The target was an ArsR/SmtB family transcription factor from the Rhizobium/Agrobacterium group.

Target sequence: MRLDGQTISNAATLLSAMENPKRLVILQILLEGEMPVGQLSQKVGLSQSALSQHLSKLRSAKLVQTRRDAQTIYYFSHSEAVRRLLATLEEIFVERPAVRLSNSVQ

Starting nanobody, numbered sequentially along the chain: QGQLVESGGGLVQPGGSLRLSCADAGDNFEYYSMAWYRQAPGKERELVARIFATGGINYADFVKGRFTISRDNAKSTLYLQMNSLKPEDTAMYYCARNLFLTPDLDYWGQGTRVTVSA

Predicted complex (target, then binder):
């Protein structure tokens, strides 16, 4: 794969889909396991209408998928890119208790 | 309980060493930040060491070079090498797979006891 206009556009699309606090939380939840929309709405504190708008953005960016089991639609994510980005964000932003942790170089 | 199983705890004299292991039977081990926590009786659970999926490592100040956290992604196993143990290191030690945006989904082992007695 070349580092060109398509690659830059794909990266920007990924970041645009992730740039919202609720969508970050939704992605971390859905990487851990699938969840029906009603349960996800309750867990993230959004109306189902507001959640549906966020899920639509994530689906369009191909960061989440669905599975149907009878009348229930489950959302989930298997996105490797999201896993790697969340791991990086964690290292950048997880509070290092300056009073409790030290960064050591071995 | 759960997918994380700690081992390697025990009774040791001050100055001694122990190696704790934590096996993760779940998937995707290499993409998770892993940590060791400890809880002494009557105290709050406190972070001992964290190793990020990206390879970064943080130690609590009380570790002072005595402990080394490591991971083997091929074996889905987290380790804590504990040297120069002191009585104040006596605690239940827990392995954790932390989710920084959804800590209510954090994943914990049942713990392994470390006793350092004079």
């Amino acid at each position: 794969m070349r580092l060109d206009g398509q690659t830059i556009s794909n990266a920007a699309t990924l970041l645009s889909a992730m740039e919202n606090p609720k969508r970050l939380v939704i992605l971390q939840i859905l990487l851990e396991g699938e969840m029906p929309v009603g349960q996800l709405s309750q867990k993230v504190g959004l109306s189902q209408s507001a959640l549906s708008q966020h899920l639509s953005k994530l689906r369009s960016a191909k960061l989440v998928q669905t599975r149907r089991d009878a009348q229930t639609i489950y959302y989930f994510s298997h996105s490797e890119a999201v896993r790697r980005l969340l791991a990086t964000l964690e290292e950048i932003f997880v509070e290092r208790p300056a009073v409790r942790l030290s960064n050591s170089v071995q | 309980q759960g997918q994380l199983v700690e081992s390697g705890g025990g009774l040791v004299q001050p100055g001694g060493s122990l190696r704790l292991s934590c096996a993760d039977a779940g998937d995707n081990f290499e993409y998770y930040s892993m940590a060791w926590y400890r809880q002494a009786p009557g105290k709050e659970r406190e972070l001992v060491a964290r190793i990020f999926a990206t390879g970064g490592i943080n130690y609590a100040d009380f570790v002072k070079g005595r402990f080394t956290i490591s991971r083997d992604n091929a074996k889905s196993t987290l380790y804590l090498q504990m040297n120069s143990l002191k009585p104040e290191d006596t605690a239940m030690y827990y392995c954790a797979r932390n989710l920084f945006l959804t800590p209510d989904l954090d994943y914990w082992g049942q713990g392994t006891r470390v006793t350092v007695s004079a």

Both the structures and the effects on binding were computational predictions, and neither was measured by experiment.

The first mutant carried p.Tyr59Gly, which removed a binder CDR2 side chain that had no steady contact with the target. It ranked about level with the starting design, which remained the running best. The pose shifted, Gly59 grazed target Pro97, and binder Thr54 lost its packing on target Ala87. The ring apparently contributed little to the interface.

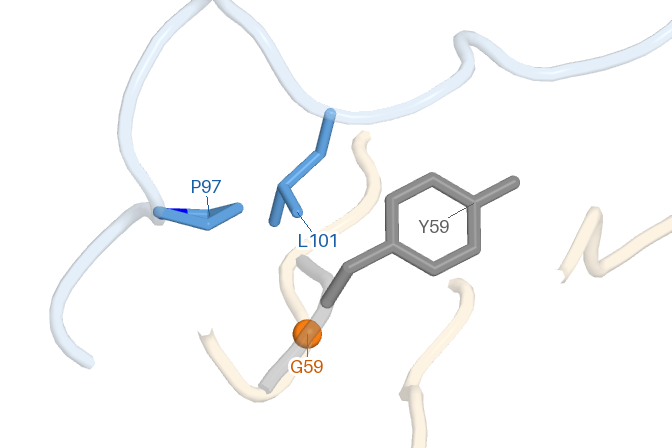
The p.Tyr59Gly site near target Pro97 and Leu101, with the old binder laid onto the new pose; old side chains are gray, new ones orange and target residues blue. These views use one predicted model apiece and draw its polar contacts as dashes; a bond that most other predictions lack is treated as absent in the text.

In CDR3, p.Leu101Thr replaced a leucine that packed against target Leu24 and Gln28 and hydrogen-bonded to that glutamine through its backbone. Predicted affinity fell. The mutant could not be placed reliably on the target, so its contacts were unknown. Threonine was probably too short and polar to cover the same stretch of helix.

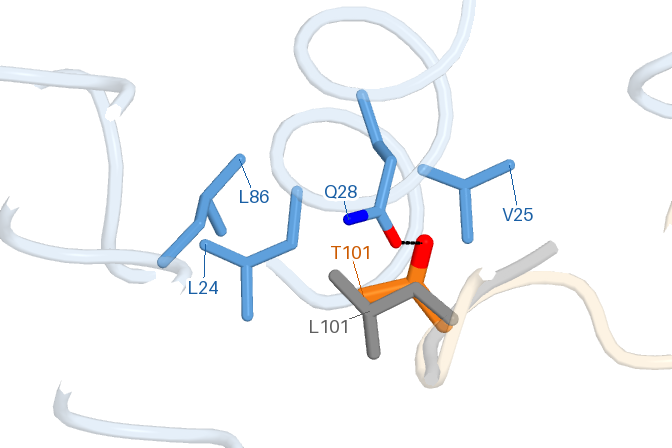
Binder p.Leu101Thr with target Leu24, Val25, Gln28 and Leu86.

The substitution p.Leu99Val shortened another CDR3 leucine, which lay against target Gln28 and Glu32. This mutant ranked better and became the running best. Valine kept both contacts, although the salt bridge from binder Arg97 to target Glu32 disappeared, as did the backbone hydrogen bonds from binder Leu101 and Thr102 to target Gln28. The contacts did not explain the gain; a compact, β-branched residue may have suited the loop's shape.

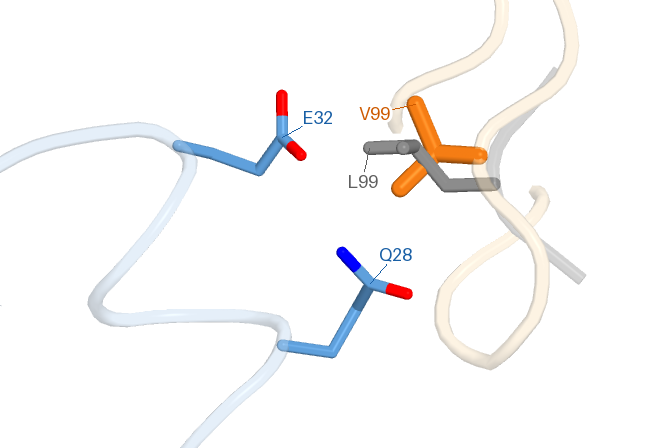
Binder p.Leu99Val beside target Gln28 and Glu32.

On that background, p.Leu101Gln put an amide in place of the binder leucine resting on target Leu24 and Gln28. Predicted affinity fell sharply, and no dependable pose emerged. Glutamine has the reach that threonine lacks, so the two results together suggested that this position needed hydrophobic character and that length alone was insufficient.

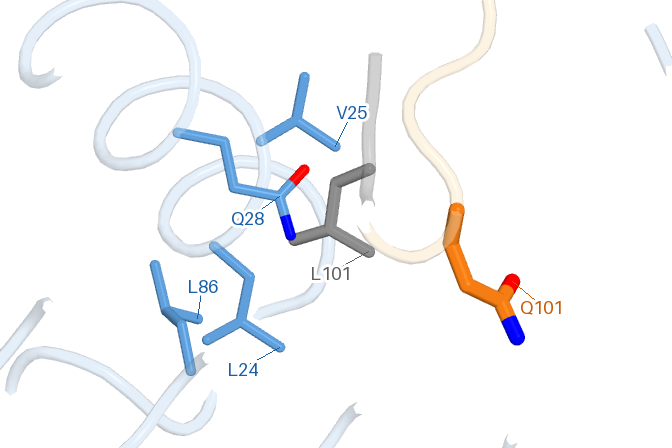
Binder p.Leu101Gln with target Leu24, Val25, Gln28 and Leu86.

The next mutant combined p.Gly56His + p.Asn58Gly + p.Val99Leu. In CDR2, Gly56 had just reached target Glu91 and Asn58 had packed against target Arg96, while Val99 in CDR3 met target Gln28 and Glu32. The combination ranked worse than the running best.

His56 packed against and hydrogen-bonded to target Glu91, Gly58 only brushed target Pro97, and Leu99 kept the valine's partners. Binder Arg97 regained its salt bridge, binder Tyr31 reached target Arg84, and binder Thr54 moved its packing from target Ala87 to Glu91. Reversing the earlier gain at position 99 was a plausible cause, but the CDR2 substitutions could have contributed. Added polar bonds did not guarantee a better design.

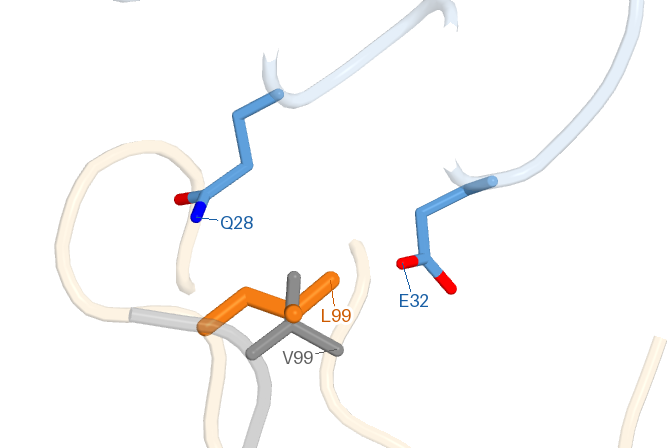
Binder p.Val99Leu beside target Gln28 and Glu32.

With p.Asn98Phe, an aromatic ring replaced a CDR3 amide that made only glancing contact with target Glu90. Predicted affinity rose, and Phe98 joined Val99 in the running best. The ring touched Glu90 just as lightly, so direct contacts offered no explanation. It may have supported the loop through packing within the nanobody.

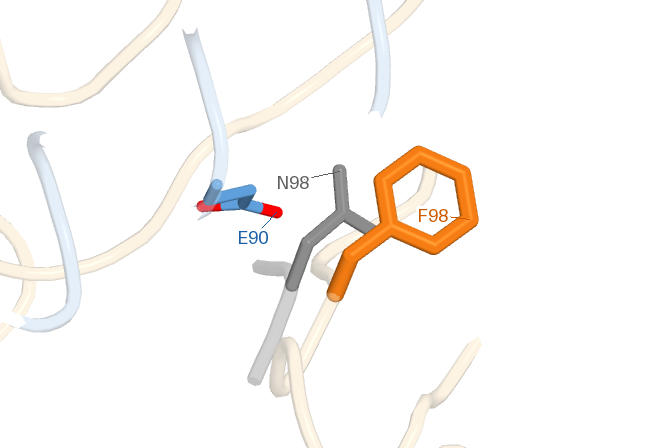
Binder p.Asn98Phe near target Glu90.

Farther along CDR3, p.Leu105Thr altered a residue that leaned on target Glu32. The mutant ranked worse. Thr105 had no steady target contact, and although binder Leu101 gained packing on target Val25, binder Tyr31 lost its hydrogen bond and packing with target Glu80, and binder Thr102 stopped packing on target Gln28. Leucine's longer side chain probably helped seat the binder by covering the methylene groups of Glu32.

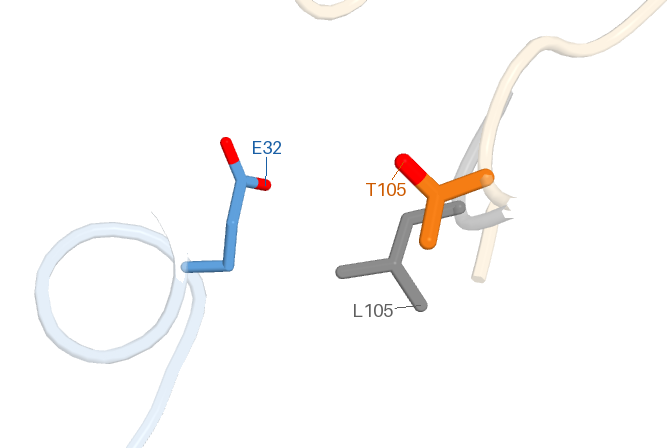
Binder p.Leu105Thr near target Glu32.

Three hydroxyl groups were removed in p.Tyr31Phe + p.Ser33Ala + p.Thr102Val. In CDR1, Tyr31 had hydrogen-bonded to target Glu80 and packed against Glu80 and Arg83, and Ser33 had hydrogen-bonded to target Glu90. Thr102 in CDR3 had rested on target Gln28 and Ile29. Predicted affinity rose, and all three substitutions entered the running best.

Phe31 kept the tyrosine's packing without its hydrogen bond, Ala33 skimmed target Glu90, and Val102 packed on target Gln28 alone. A hydroxyl must give up water to enter an interface, and the lost bonds may not have repaid that cost. The gain could not be assigned to any one substitution.

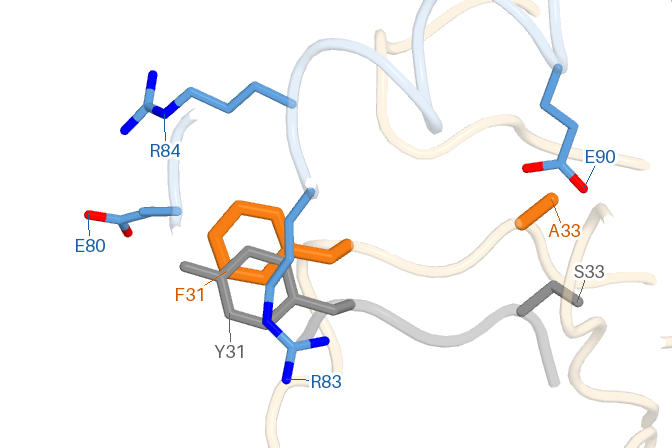
Binder p.Tyr31Phe + p.Ser33Ala with target Glu80, Arg83, Arg84 and Glu90.

Another mutant carried p.Ala33Tyr + p.Asn58Ser + p.Phe100Ile. Binder Ala33 and Asn58 had lightly touched target Glu90 and Arg96, respectively, whereas Phe100 in CDR3 had packed against target Leu89, Glu90 and Val94. The mutant ranked far worse.

Tyr33 lay against target Glu90 and Val94, Ser58 had no steady partner, and Ile100 kept Glu90 and Val94 but lost Leu89. The pose shifted, and binder Asn28, Phe31 and Val99 lost their packing on target Arg83, Glu80 and Glu32, respectively. Isoleucine may have reached less deeply than phenylalanine while tyrosine crowded the same patch, although neither was tested alone.

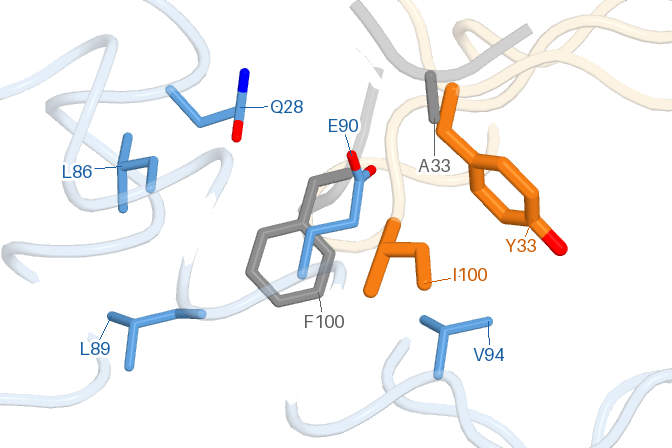
Binder p.Ala33Tyr + p.Phe100Ile with target Gln28, Leu86, Leu89, Glu90 and Val94.

The single substitution p.Asn58Tyr enlarged the CDR2 residue that grazed target Arg96. Predicted affinity held about steady, and the running best was retained. Tyrosine packed against Arg96, as aromatic rings often do with arginine, but binder framework residue Leu47 lost its packing on target Pro97. One contact with this target loop may simply have replaced another.

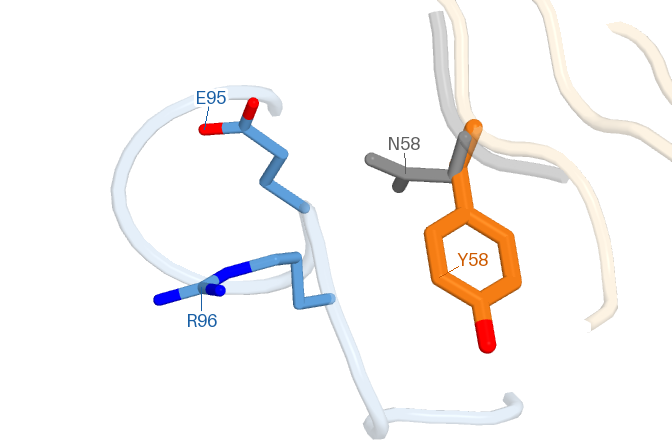
Binder p.Asn58Tyr beside target Glu95 and Arg96.

Also in CDR2, p.Phe52Pro replaced a ring that spanned target Glu90, Glu91 and Val94. A fall in predicted affinity followed. Proline scarcely reached Glu91, and binder Thr54 lost its hydrogen bond to that residue. A new salt bridge between binder Arg50 and target Glu90 did not make up the difference. The broad aromatic face probably mattered at this end of the target helix, and proline may also have distorted the binder's backbone.

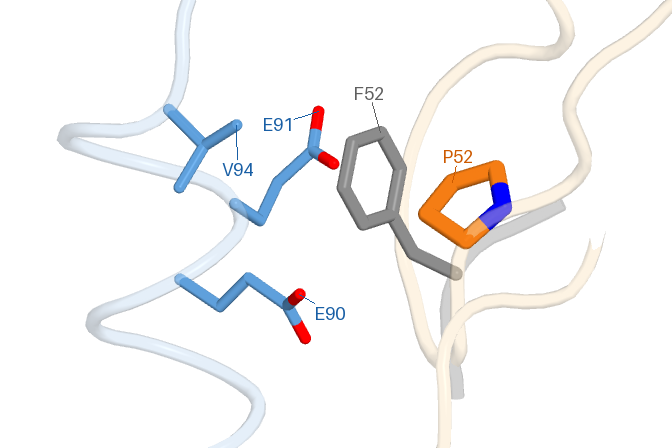
Binder p.Phe52Pro with target Glu90, Glu91 and Val94.

In p.Asn58Val, a small hydrophobic residue replaced the binder asparagine at the edge of target Arg96. The ranking hardly moved, and the substitution was not kept. Valine packed against target Arg96 and Pro97, while binder Arg50 reached target Val94 and binder Phe100 reached target Leu86. Meanwhile, binder Asn28, Phe31 and Leu101 lost packing on target Arg83, Glu80 and Gln28, respectively. The gains and losses appeared to cancel.

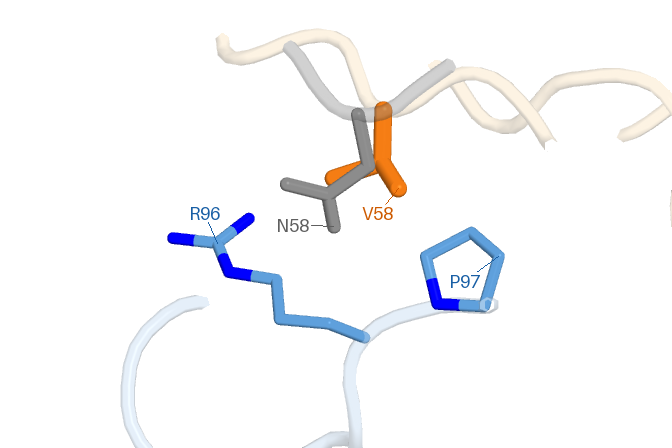
Binder p.Asn58Val beside target Arg96 and Pro97.

At the base of CDR3, p.Arg97Gly removed a side chain that by then made only marginal contact with target Glu32. This mutant ranked worse. Glycine had no steady target contact, and binder Asn28, Phe31 and Leu105 lost packing on target Arg83, Glu80 and Glu32, respectively, though binder Phe100 gained target Leu86. Such scattered changes suggested that arginine helped hold the loops in position, a role for which flexible glycine is poorly suited.

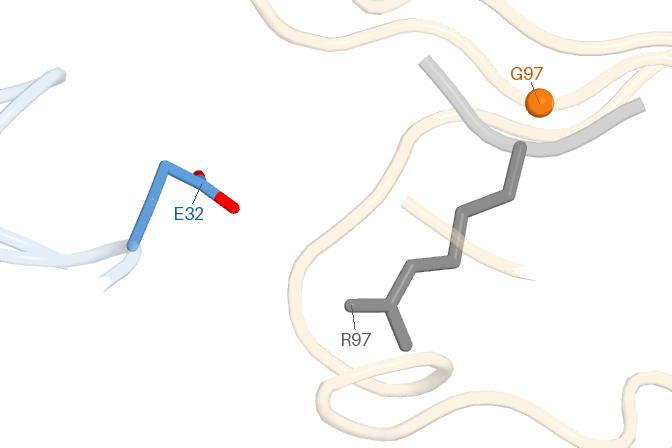
Binder p.Arg97Gly near target Glu32.

The substitution p.Gly56Ala added a methyl group where CDR2 brushed target Glu91. Predicted affinity was essentially unchanged, so glycine stayed. Both Ala56 and binder Thr54 now packed against Glu91. There seemed to be room for the methyl group, but little benefit in covering more of this charged side chain.

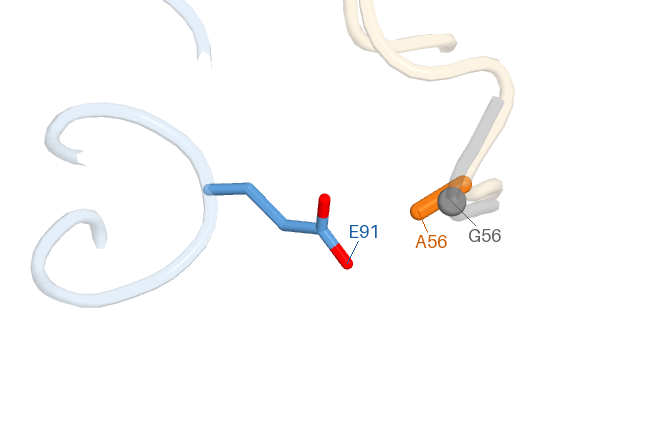
Binder p.Gly56Ala beside target Glu91.

In CDR1, p.Asn28Trp introduced an indole in place of an amide that packed against target Arg83. The mutant ranked alongside the running best without replacing it. Tryptophan met the same arginine and found no further partner, so much of its added surface probably remained in solvent.

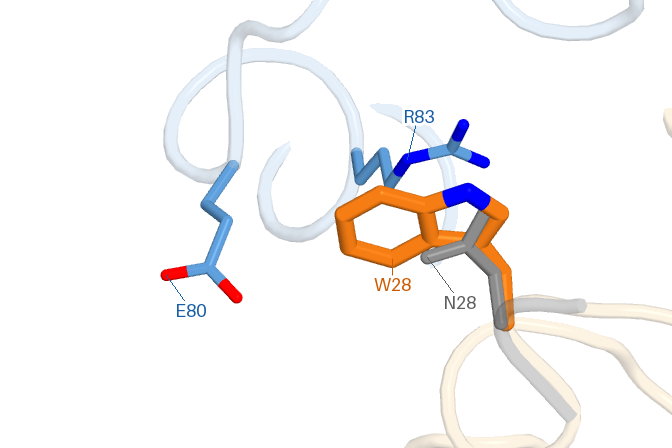
Binder p.Asn28Trp with target Glu80 and Arg83.

The same binder asparagine, lying against target Arg83, was changed in p.Asn28Tyr. No appreciable change in predicted affinity resulted, and asparagine was retained. Tyrosine also packed against Arg83, suggesting that side chains of quite different sizes could supply this contact.

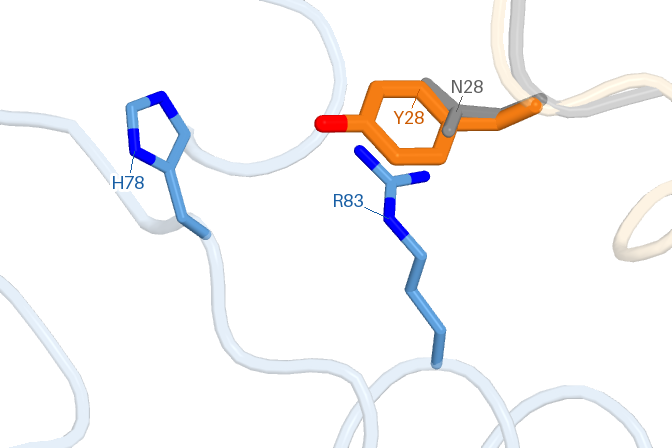
Binder p.Asn28Tyr with target His78 and Arg83.

With p.Ala33Arg, a long, positive side chain replaced the CDR1 alanine that skimmed target Glu90. The mutant ranked about the same, and the running best stood. Arginine packed against Glu90 and formed a salt bridge with it, while binder Leu47 lost its packing on target Pro97. That loss, or the cost of desolvating and immobilizing the charged pair, may have offset the attraction.

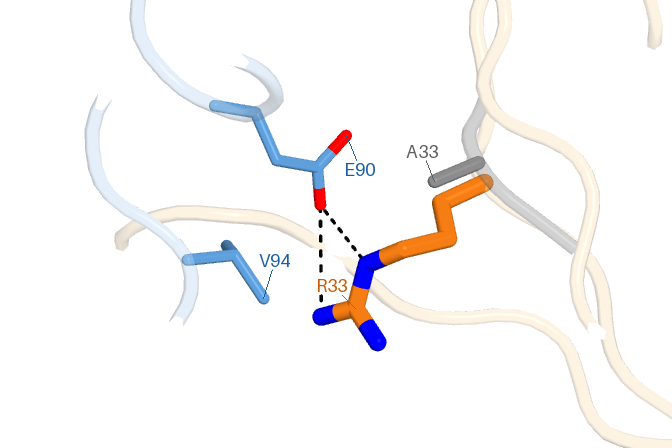
Binder p.Ala33Arg with target Glu90 and Val94.

The best design overall carried p.Tyr31Phe + p.Ser33Ala + p.Asn98Phe + p.Leu99Val + p.Thr102Val. It ranked far better than the starting nanobody, although its interface was predicted with only moderate confidence.

Final sequence: QGQLVESGGGLVQPGGSLRLSCADAGDNFEFYAMAWYRQAPGKERELVARIFATGGINYADFVKGRFTISRDNAKSTLYLQMNSLKPEDTAMYYCARFVFLVPDLDYWGQGTRVTVSA

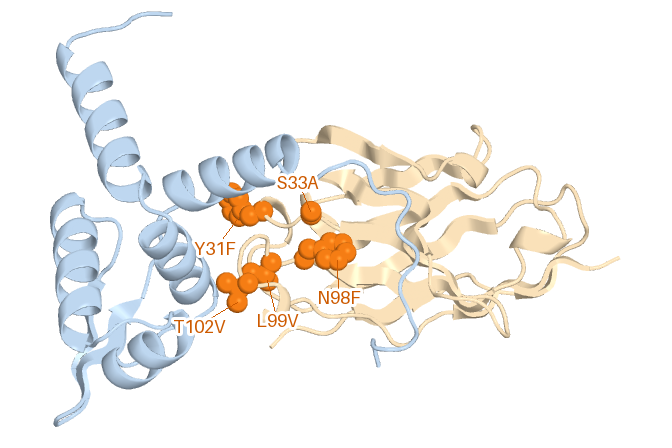
The whole final complex, with the target in pale blue, the binder in pale orange and the side chains that differ from the start as orange spheres.

Taken together, the predictions favored a largely hydrophobic CDR3 laid across the target's helices. Binder Leu101 covered target Leu24 and Gln28, binder Leu105 rested on target Glu32, and valine was preferred to leucine at binder position 99, against target Gln28 and Glu32. Two binder rings surrounded target Glu90 and Val94, with Phe100 extending to target Leu89 and Phe52 to target Glu91, although the evidence for Phe100 came from a combined mutant. Binder Phe31, Ala33 and Val102 were favored as a group. Binder Arg97 and Phe98 mattered despite little target contact, possibly as loop supports.

Polar contacts remained from binder Tyr32 to target Glu32 and Arg83, and from binder Thr54 to target Glu91. Framework residues met the target's C-terminal loop, with binder Leu47 on target Pro97 and binder Arg45 and Trp108 on the target's own Leu101. None of these binder residues was varied, nor was binder Glu30, which sat near the like charge of target Glu80.

The predictions disfavored polar replacements for binder Leu101 or Leu105, proline at 52, glycine at 97, and the combination of Tyr33, Ser58 and Ile100. Single substitutions at binder positions 28, 56, 58 and 59, or a salt bridge from position 33, made little difference. Even on this highly charged surface, the models favored well-fitted nonpolar side chains over additional hydrogen bonds and ion pairs.